# Substitutions in a minibinder against methionine aminopeptidase

The target is a eukaryotic methionine aminopeptidase.

Target sequence: MRKGCRLAREVLDIAAAAAKPGVTTDYIDEVVHKACIERSSYPSPLNYNHFPKSCCTSVNEVICHGIPDQRILIDGDILNIDISLFHEGYHADLNETYYIGDRAKADPDNVRVVEAARECLEEAIKAVKPGVLIREFGNIIEKHAKKKNCSVIRTYCGHGINKLFHCAPNVPHYAKNKAIGECKPGMTFTIEPMIALGKYRDITWPDNWTSTTIDGKRTAQFEHTLLVTEDGVEILTARRDDSPGGALPMPMPEVSNGKAADA

Starting binder sequence: QYLTYEQQYIIMMALYNFMKEENIDFDKVHDRVMAEMADDDDDEDEDSGNGFVKKLAKKLARKGYKVEKMTVDELIEEMKKEVKEFAK

Predicted starting complex, target first:
Amino acid sequence: MRKGCRLAREVLDIAAAAAKPGVTTDYIDEVVHKACIERSSYPSPLNYNHFPKSCCTSVNEVICHGIPDQRILIDGDILNIDISLFHEGYHADLNETYYIGDRAKADPDNVRVVEAARECLEEAIKAVKPGVLIREFGNIIEKHAKKKNCSVIRTYCGHGINKLFHCAPNVPHYAKNKAIGECKPGMTFTIEPMIALGKYRDITWPDNWTSTTIDGKRTAQFEHTLLVTEDGVEILTARRDDSPGGALPMPMPEVSNGKAADA
Amino acid sequence: QYLTYEQQYIIMMALYNFMKEENIDFDKVHDRVMAEMADDDDDEDEDSGNGFVKKLAKKLARKGYKVEKMTVDELIEEMKKEVKEFAK
């Protein structure tokens, strides 16, 4: 499973490097598909409940599950790329939200929502250890999102992942949720908060996949595949020294092997 | 289940724009609709706009409307009336 998660990180980083003003989201999907094949991996989304592409590309107000198409990326967009792949019998899953062009980085609302999503994931990961209740992650995430004057999407949750793409536990990102279960050594699951500038109310497009905010305000998401260790957490999909993203707000802290990275 | 995803989307966006134009608080109406249409079944759809539209369709069916035979425009007009009532 660790090898598959490293390969998924490589595929995401390759896709992120291709995400520039002037390219289509379909071009990004083509890059992802080829990168998966070159790594002896099957893109998990392809044909998953009839999903027609090899990754999800979610632009601006699209919360998640955006279908790669002829949409041309423009200067000022924010883009989430969600990579899942199946390698040697195991799934891996991660995503990040990227600024497209300099105008995207210059917009303080974009920075606020992207940083809020990144920080929500980081705060939740710091809490992962044996005995922590699954429902607690939503309390941590929503507290931080509210501090940033953002809301938390409620319809989509983190999930267990292993030989199955999606399995128990269900991991809600909002406070006072009803999730059952606790972290145990050897568990693998995702945390993937979706954070909105406006209200959290969502609607699915007629394609039965693409989810957007009803108010049309922008969203951001970050995701890792996590392993509960004997005394903490390992981030299986952690950023590498050569991961693109440059300056903030891209994820920088490393929280691998169940110990906090040295300060 | 008798509304397609396309119908749910068109209706939700029409109702959202209607509520915005009428200065109606969507969250207030949403919460009241979900409270009235609650049952013992676990309805995990209550956070989505799709779920909101489905609950309104269920309310119309309870009032005797044949929802599966109504056009999208007819559904929108009847649901606007319901939204106004929930907003009071």

All structures and binding effects described here are computed predictions, not measurements.

## Design 1: Y9A and Y16E

Both tyrosines sit on binder helix 1, Y9 against target I203, W205 and P206, and Y16 against target I214 and D215. Computed binding goes down sharply, and the starting design remains the parent. The variant cannot be placed reliably. Losing aromatic cover over a largely hydrophobic surface is the likely cause, though either substitution could be responsible.

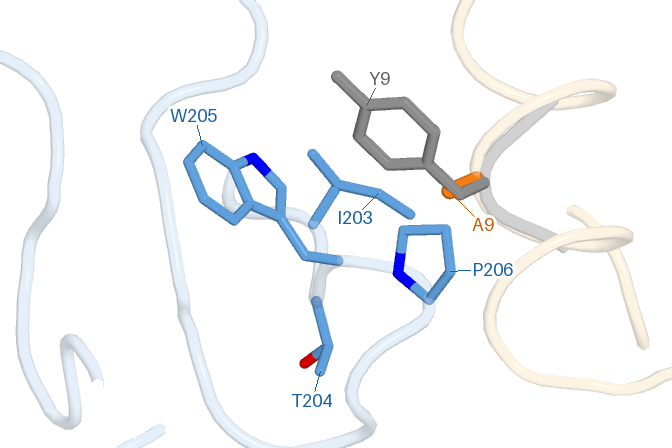
Y9A overlaid on the parent's pose near target I203, W205 and P206, with the old side chain gray, the new one orange and target residues blue. Throughout, dashed lines are the polar contacts of just the one model drawn; some don't hold up in repeat predictions, and the text doesn't count them.

## Design 2: Y5R and S48I

Binder Y5, on helix 1, rests on target N208, while loop residue S48 only grazes target T155 and D202. The pair scores far below the parent and is dropped. No dependable binding mode emerges, so contacts cannot tell us whether the lost ring or the bulkier loop matters more.

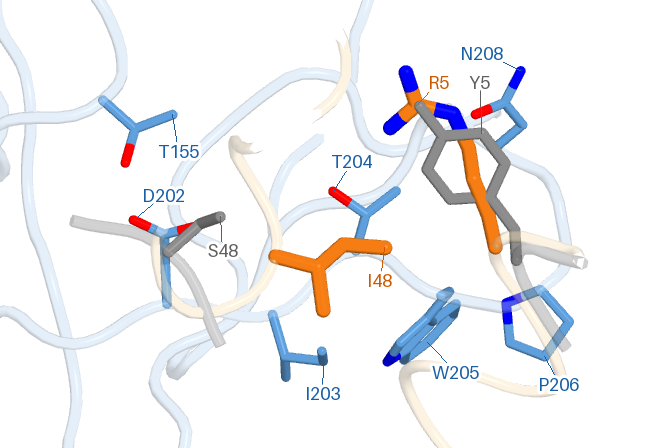
Y5R and S48I overlaid on the parent's pose near target T155, D202 and N208.

## Design 3: D43E and D47F

On binder helix 3, D43 has no steady partner and D47 forms a salt bridge with target R154. The change is computed to be favorable, and this design becomes the parent. F47 lies against target R154 and Y174, while E43 stays unengaged. The ring probably more than repays the lost salt bridge, although its effect is not isolated.

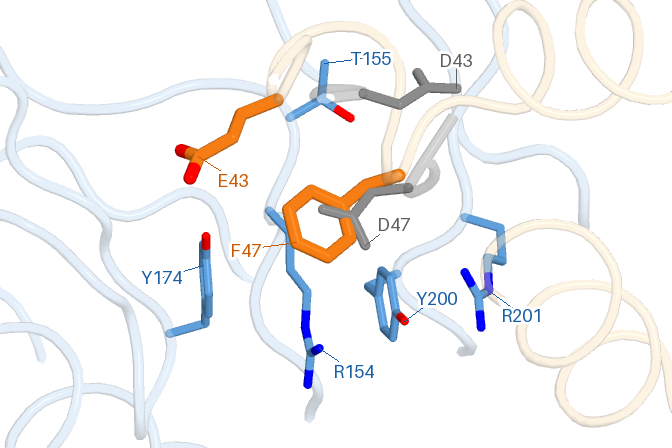
D43E and D47F with target R154, Y174 and Y200.

## Design 4: Y9H and D31S

Binder Y9 covers target I203, W205 and P206, and D31 on helix 2 pairs with target R201. These substitutions are expected to reduce affinity greatly and are not kept. The pose becomes uncertain. Both designs replacing Y9 fare badly, suggesting that this patch prefers a large ring, but losing the salt bridge may also contribute.

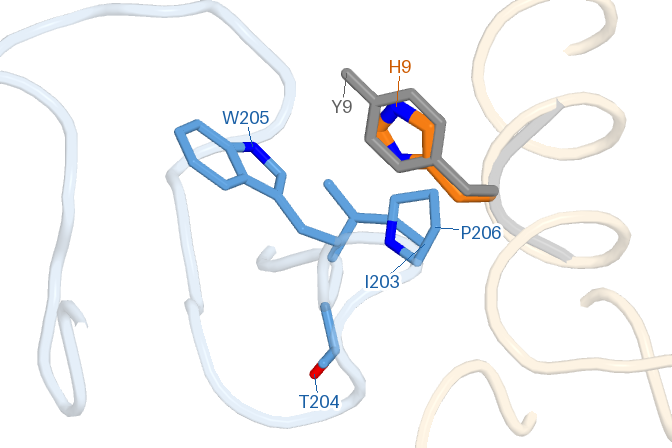
Y9H overlaid on the parent's pose near target I203, W205 and P206.

## Design 5: E6M and F47L

Binder E6, on helix 1, touches target P206, and F47 spans target R154 and Y174. Computed binding falls a long way, so the parent stands. M6 still meets P206, but L47 keeps only R154. I suspect leucine lacks the reach and flat face needed for Y174.

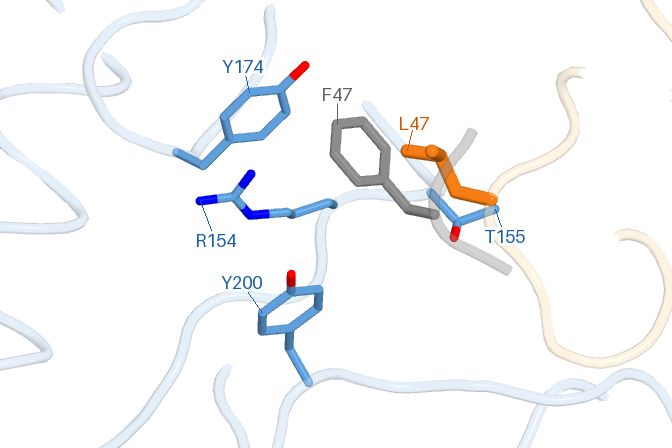
F47L with target R154 and Y174.

## Design 6: H30W

H30, on binder helix 2, leans on target R201 and hydrogen-bonds to it. Tryptophan scores above the parent and is carried forward. W30 gives up the hydrogen bond but contacts both R201 and target I214, while binder F47 picks up target Y200. The larger ring likely helps by bridging the arginine and its hydrophobic neighbor.

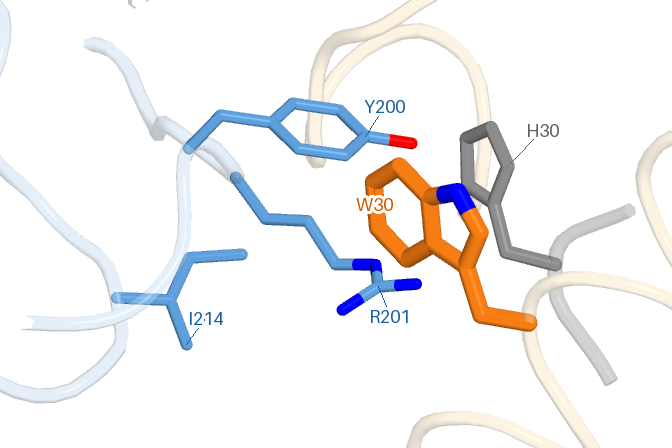
H30W with target Y200, R201 and I214.

## Design 7: E6R and Y16F

Binder E6 meets target P206, and Y16 lies over target I214 and D215. Computed binding is essentially unchanged, and the parent is retained. Both new residues keep the same partners, which suggests that neither the negative charge at 6 nor the hydroxyl at 16 is essential.

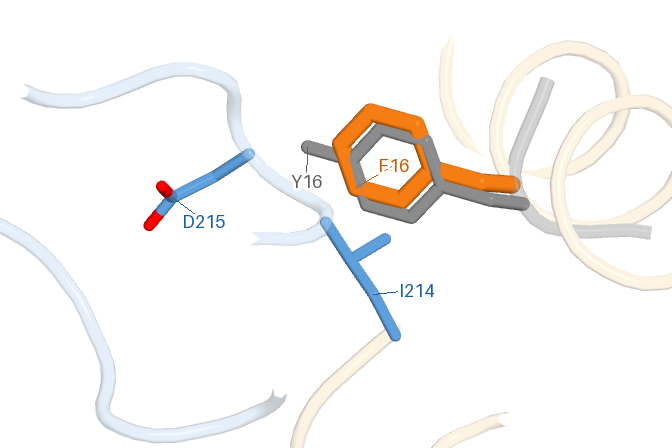
Y16F with target I214 and D215.

## Design 8: N17K and E44Y

Neither N17 on binder helix 1 nor E44 on helix 3 touches the target consistently. The design scores about level with the parent and is set aside. Y44 meets target T155 and hydrogen-bonds to T204, but binder Y5 loses a hydrogen bond to target N208, and F47 leaves target Y200. The gains and losses may cancel.

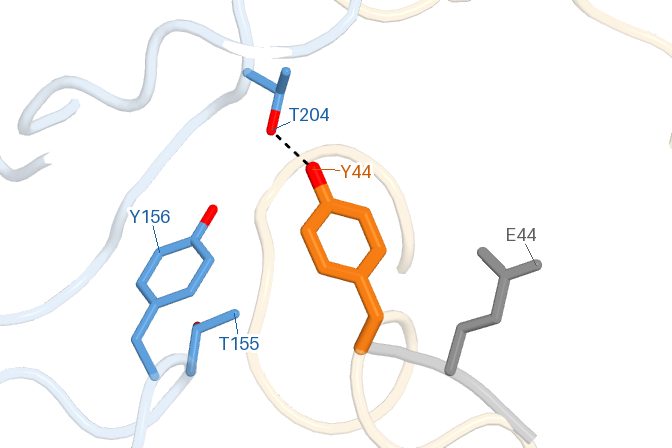
E44Y with target T155, Y156 and T204.

## Design 9: W30Y

Binder W30 bridges target R201 and I214. Tyrosine is computed to be strongly unfavorable, so tryptophan stays. Y30 holds only R201; binder M13 also loses I214 and F47 loses target Y200, although D27 adds packing against target K199. Aromatic character alone seems insufficient, and the indole's size and shape probably matter.

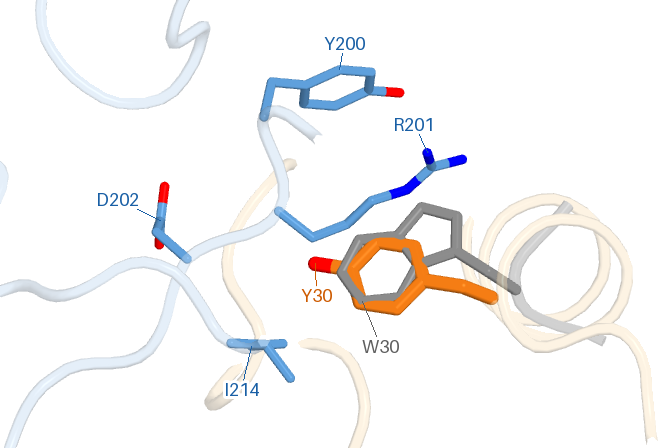
W30Y with target R201 and I214.

## Design 10: Y5F and F26K

Binder Y5 contacts target T204 and N208, hydrogen-bonding to the latter, and F26 on helix 2 rests on target R201 and I214. Computed binding goes down, and neither substitution is kept. F5 retains only its packing against N208, K26 disengages, and F47 loses target Y200. The missing hydroxyl could be costly, as could replacing a ring with a positive charge near an arginine.

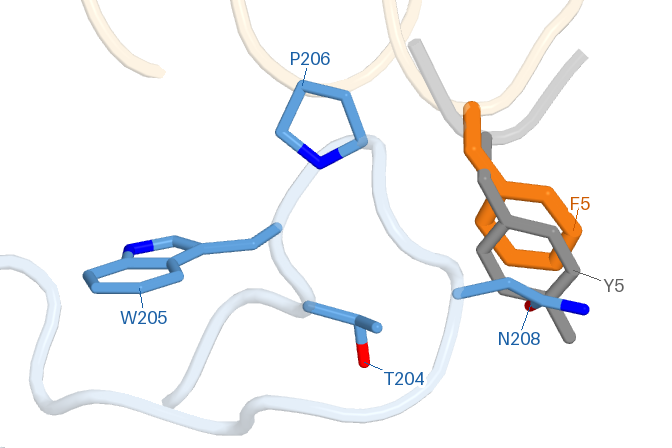
Y5F with target T204 and N208.

## Design 11: E44Y and E46R

Both glutamates, on binder helix 3, lack steady target contacts. Replacing them is expected to enhance affinity, giving a new parent. Y44 lies against target T155 and Y156 and hydrogen-bonds to T204, while R46 merely brushes target Y174. Binder E43 now engages target T155 and C157 and hydrogen-bonds to N170, though the losses seen in design 8 recur. Since E44Y brings no net gain alongside N17K, R46 may help indirectly, perhaps by easing repulsion within this acidic helix.

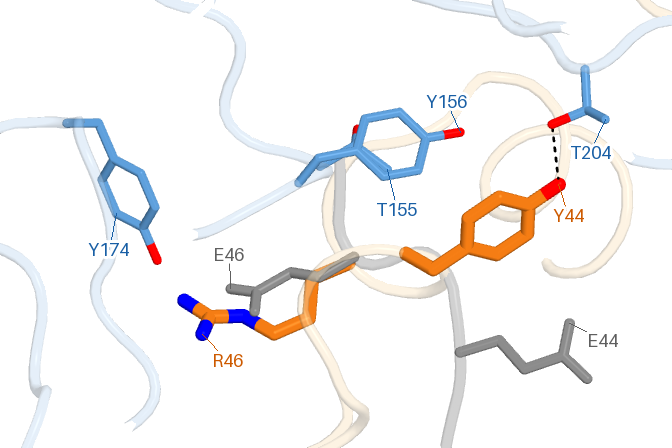
E44Y and E46R with target T155, Y156, Y174 and T204, the previous binder overlaid on the new pose.

## Design 12: W30F and F47V

Binder W30 covers target R201 and I214, and F47 covers target R154 and Y174. The variant scores far below the parent and is discarded. F30 misses I214, V47 touches only target T155, and binder E43 loses its new contacts. Both replacements are probably too small, and gains at binder Y5 and D27 do not compensate.

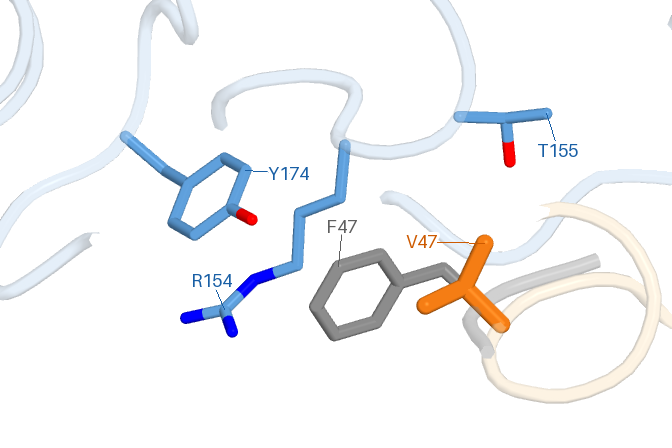
F47V with target R154, T155 and Y174.

## Design 13: E6D and R46N

Binder E6 sits against target P206, and R46 skims target Y174. This pair is computed to be unfavorable, leaving the parent in place. D6 keeps P206, but N46 has no steady partner and binder E43 slips off target T155 and C157. Binder Y5 trades its contact with target T204 for the N208 hydrogen bond. This fits a supporting role for R46, though a cost from E6D cannot be excluded.

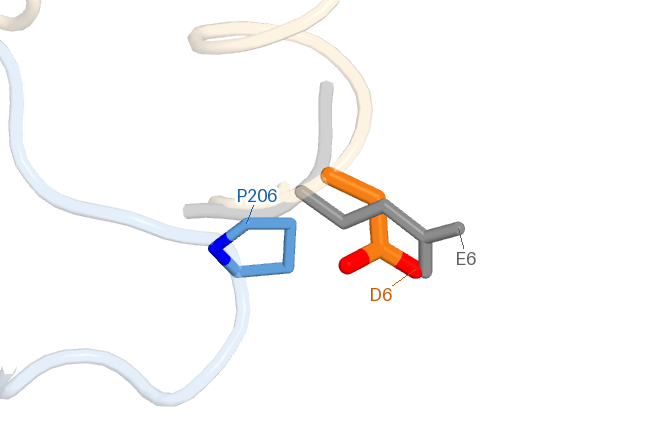
E6D with target P206.

## Design 14: M13I and R46Y

M13, on binder helix 1, reaches target I214, while R46 has only glancing contact with target Y174. Computed binding drops steeply, and the parent is kept. Neither new residue engages steadily, and binder E43 loses target T155, C157 and N170, although Y5 regains its hydrogen bond. Branched isoleucine may lack methionine's reach, and removing R46 may again unsettle helix 3.

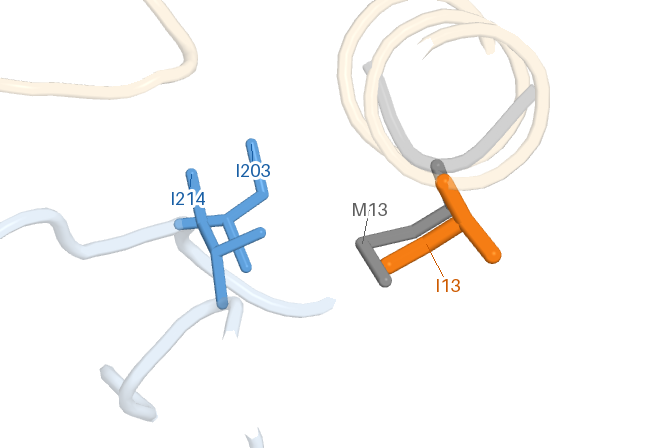
M13I with target I203 and I214.

## The final design and what the target favors

Design 11 is the best overall, carrying H30W, D43E, E44Y, E46R and D47F. It scores far above the start, with a confidently predicted interface.

Final binder sequence: QYLTYEQQYIIMMALYNFMKEENIDFDKVWDRVMAEMADDDDEYDRFSGNGFVKKLAKKLARKGYKVEKMTVDELIEEMKKEVKEFAK

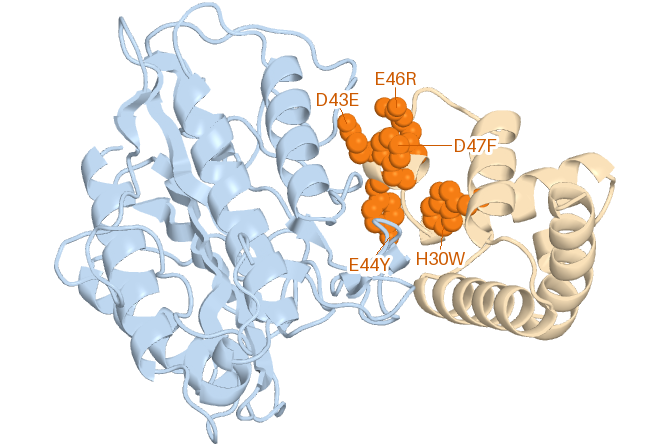
The final complex, with the target pale blue, the binder pale orange and side chains that differ from the start as orange spheres.

The predictions favor broad hydrophobic cover of target I203, W205, P206 and I214, supplied by binder Y9, M12, M13 and a ring at 16, where phenylalanine appears acceptable. Binder Y5 extends this face to target T204 and N208. Tryptophan at binder position 30 is the best-isolated preference. Nearby, F26 rests on target R201, while acidic D27 and D31 complement the basic patch of target K199 and R201.

On binder helix 3, the predictions favor phenylalanine at 47 against target R154 and Y174, with E43, Y44 and R46 kept together. Binder G49 and N50 hydrogen-bond to the target backbone at D202 and T204, though neither is varied.

The changes to avoid are smaller rings at 30 and, on evidence from paired substitutions only, aliphatic residues at 47 or the loss of Y5, Y9, M13, F26 or R46.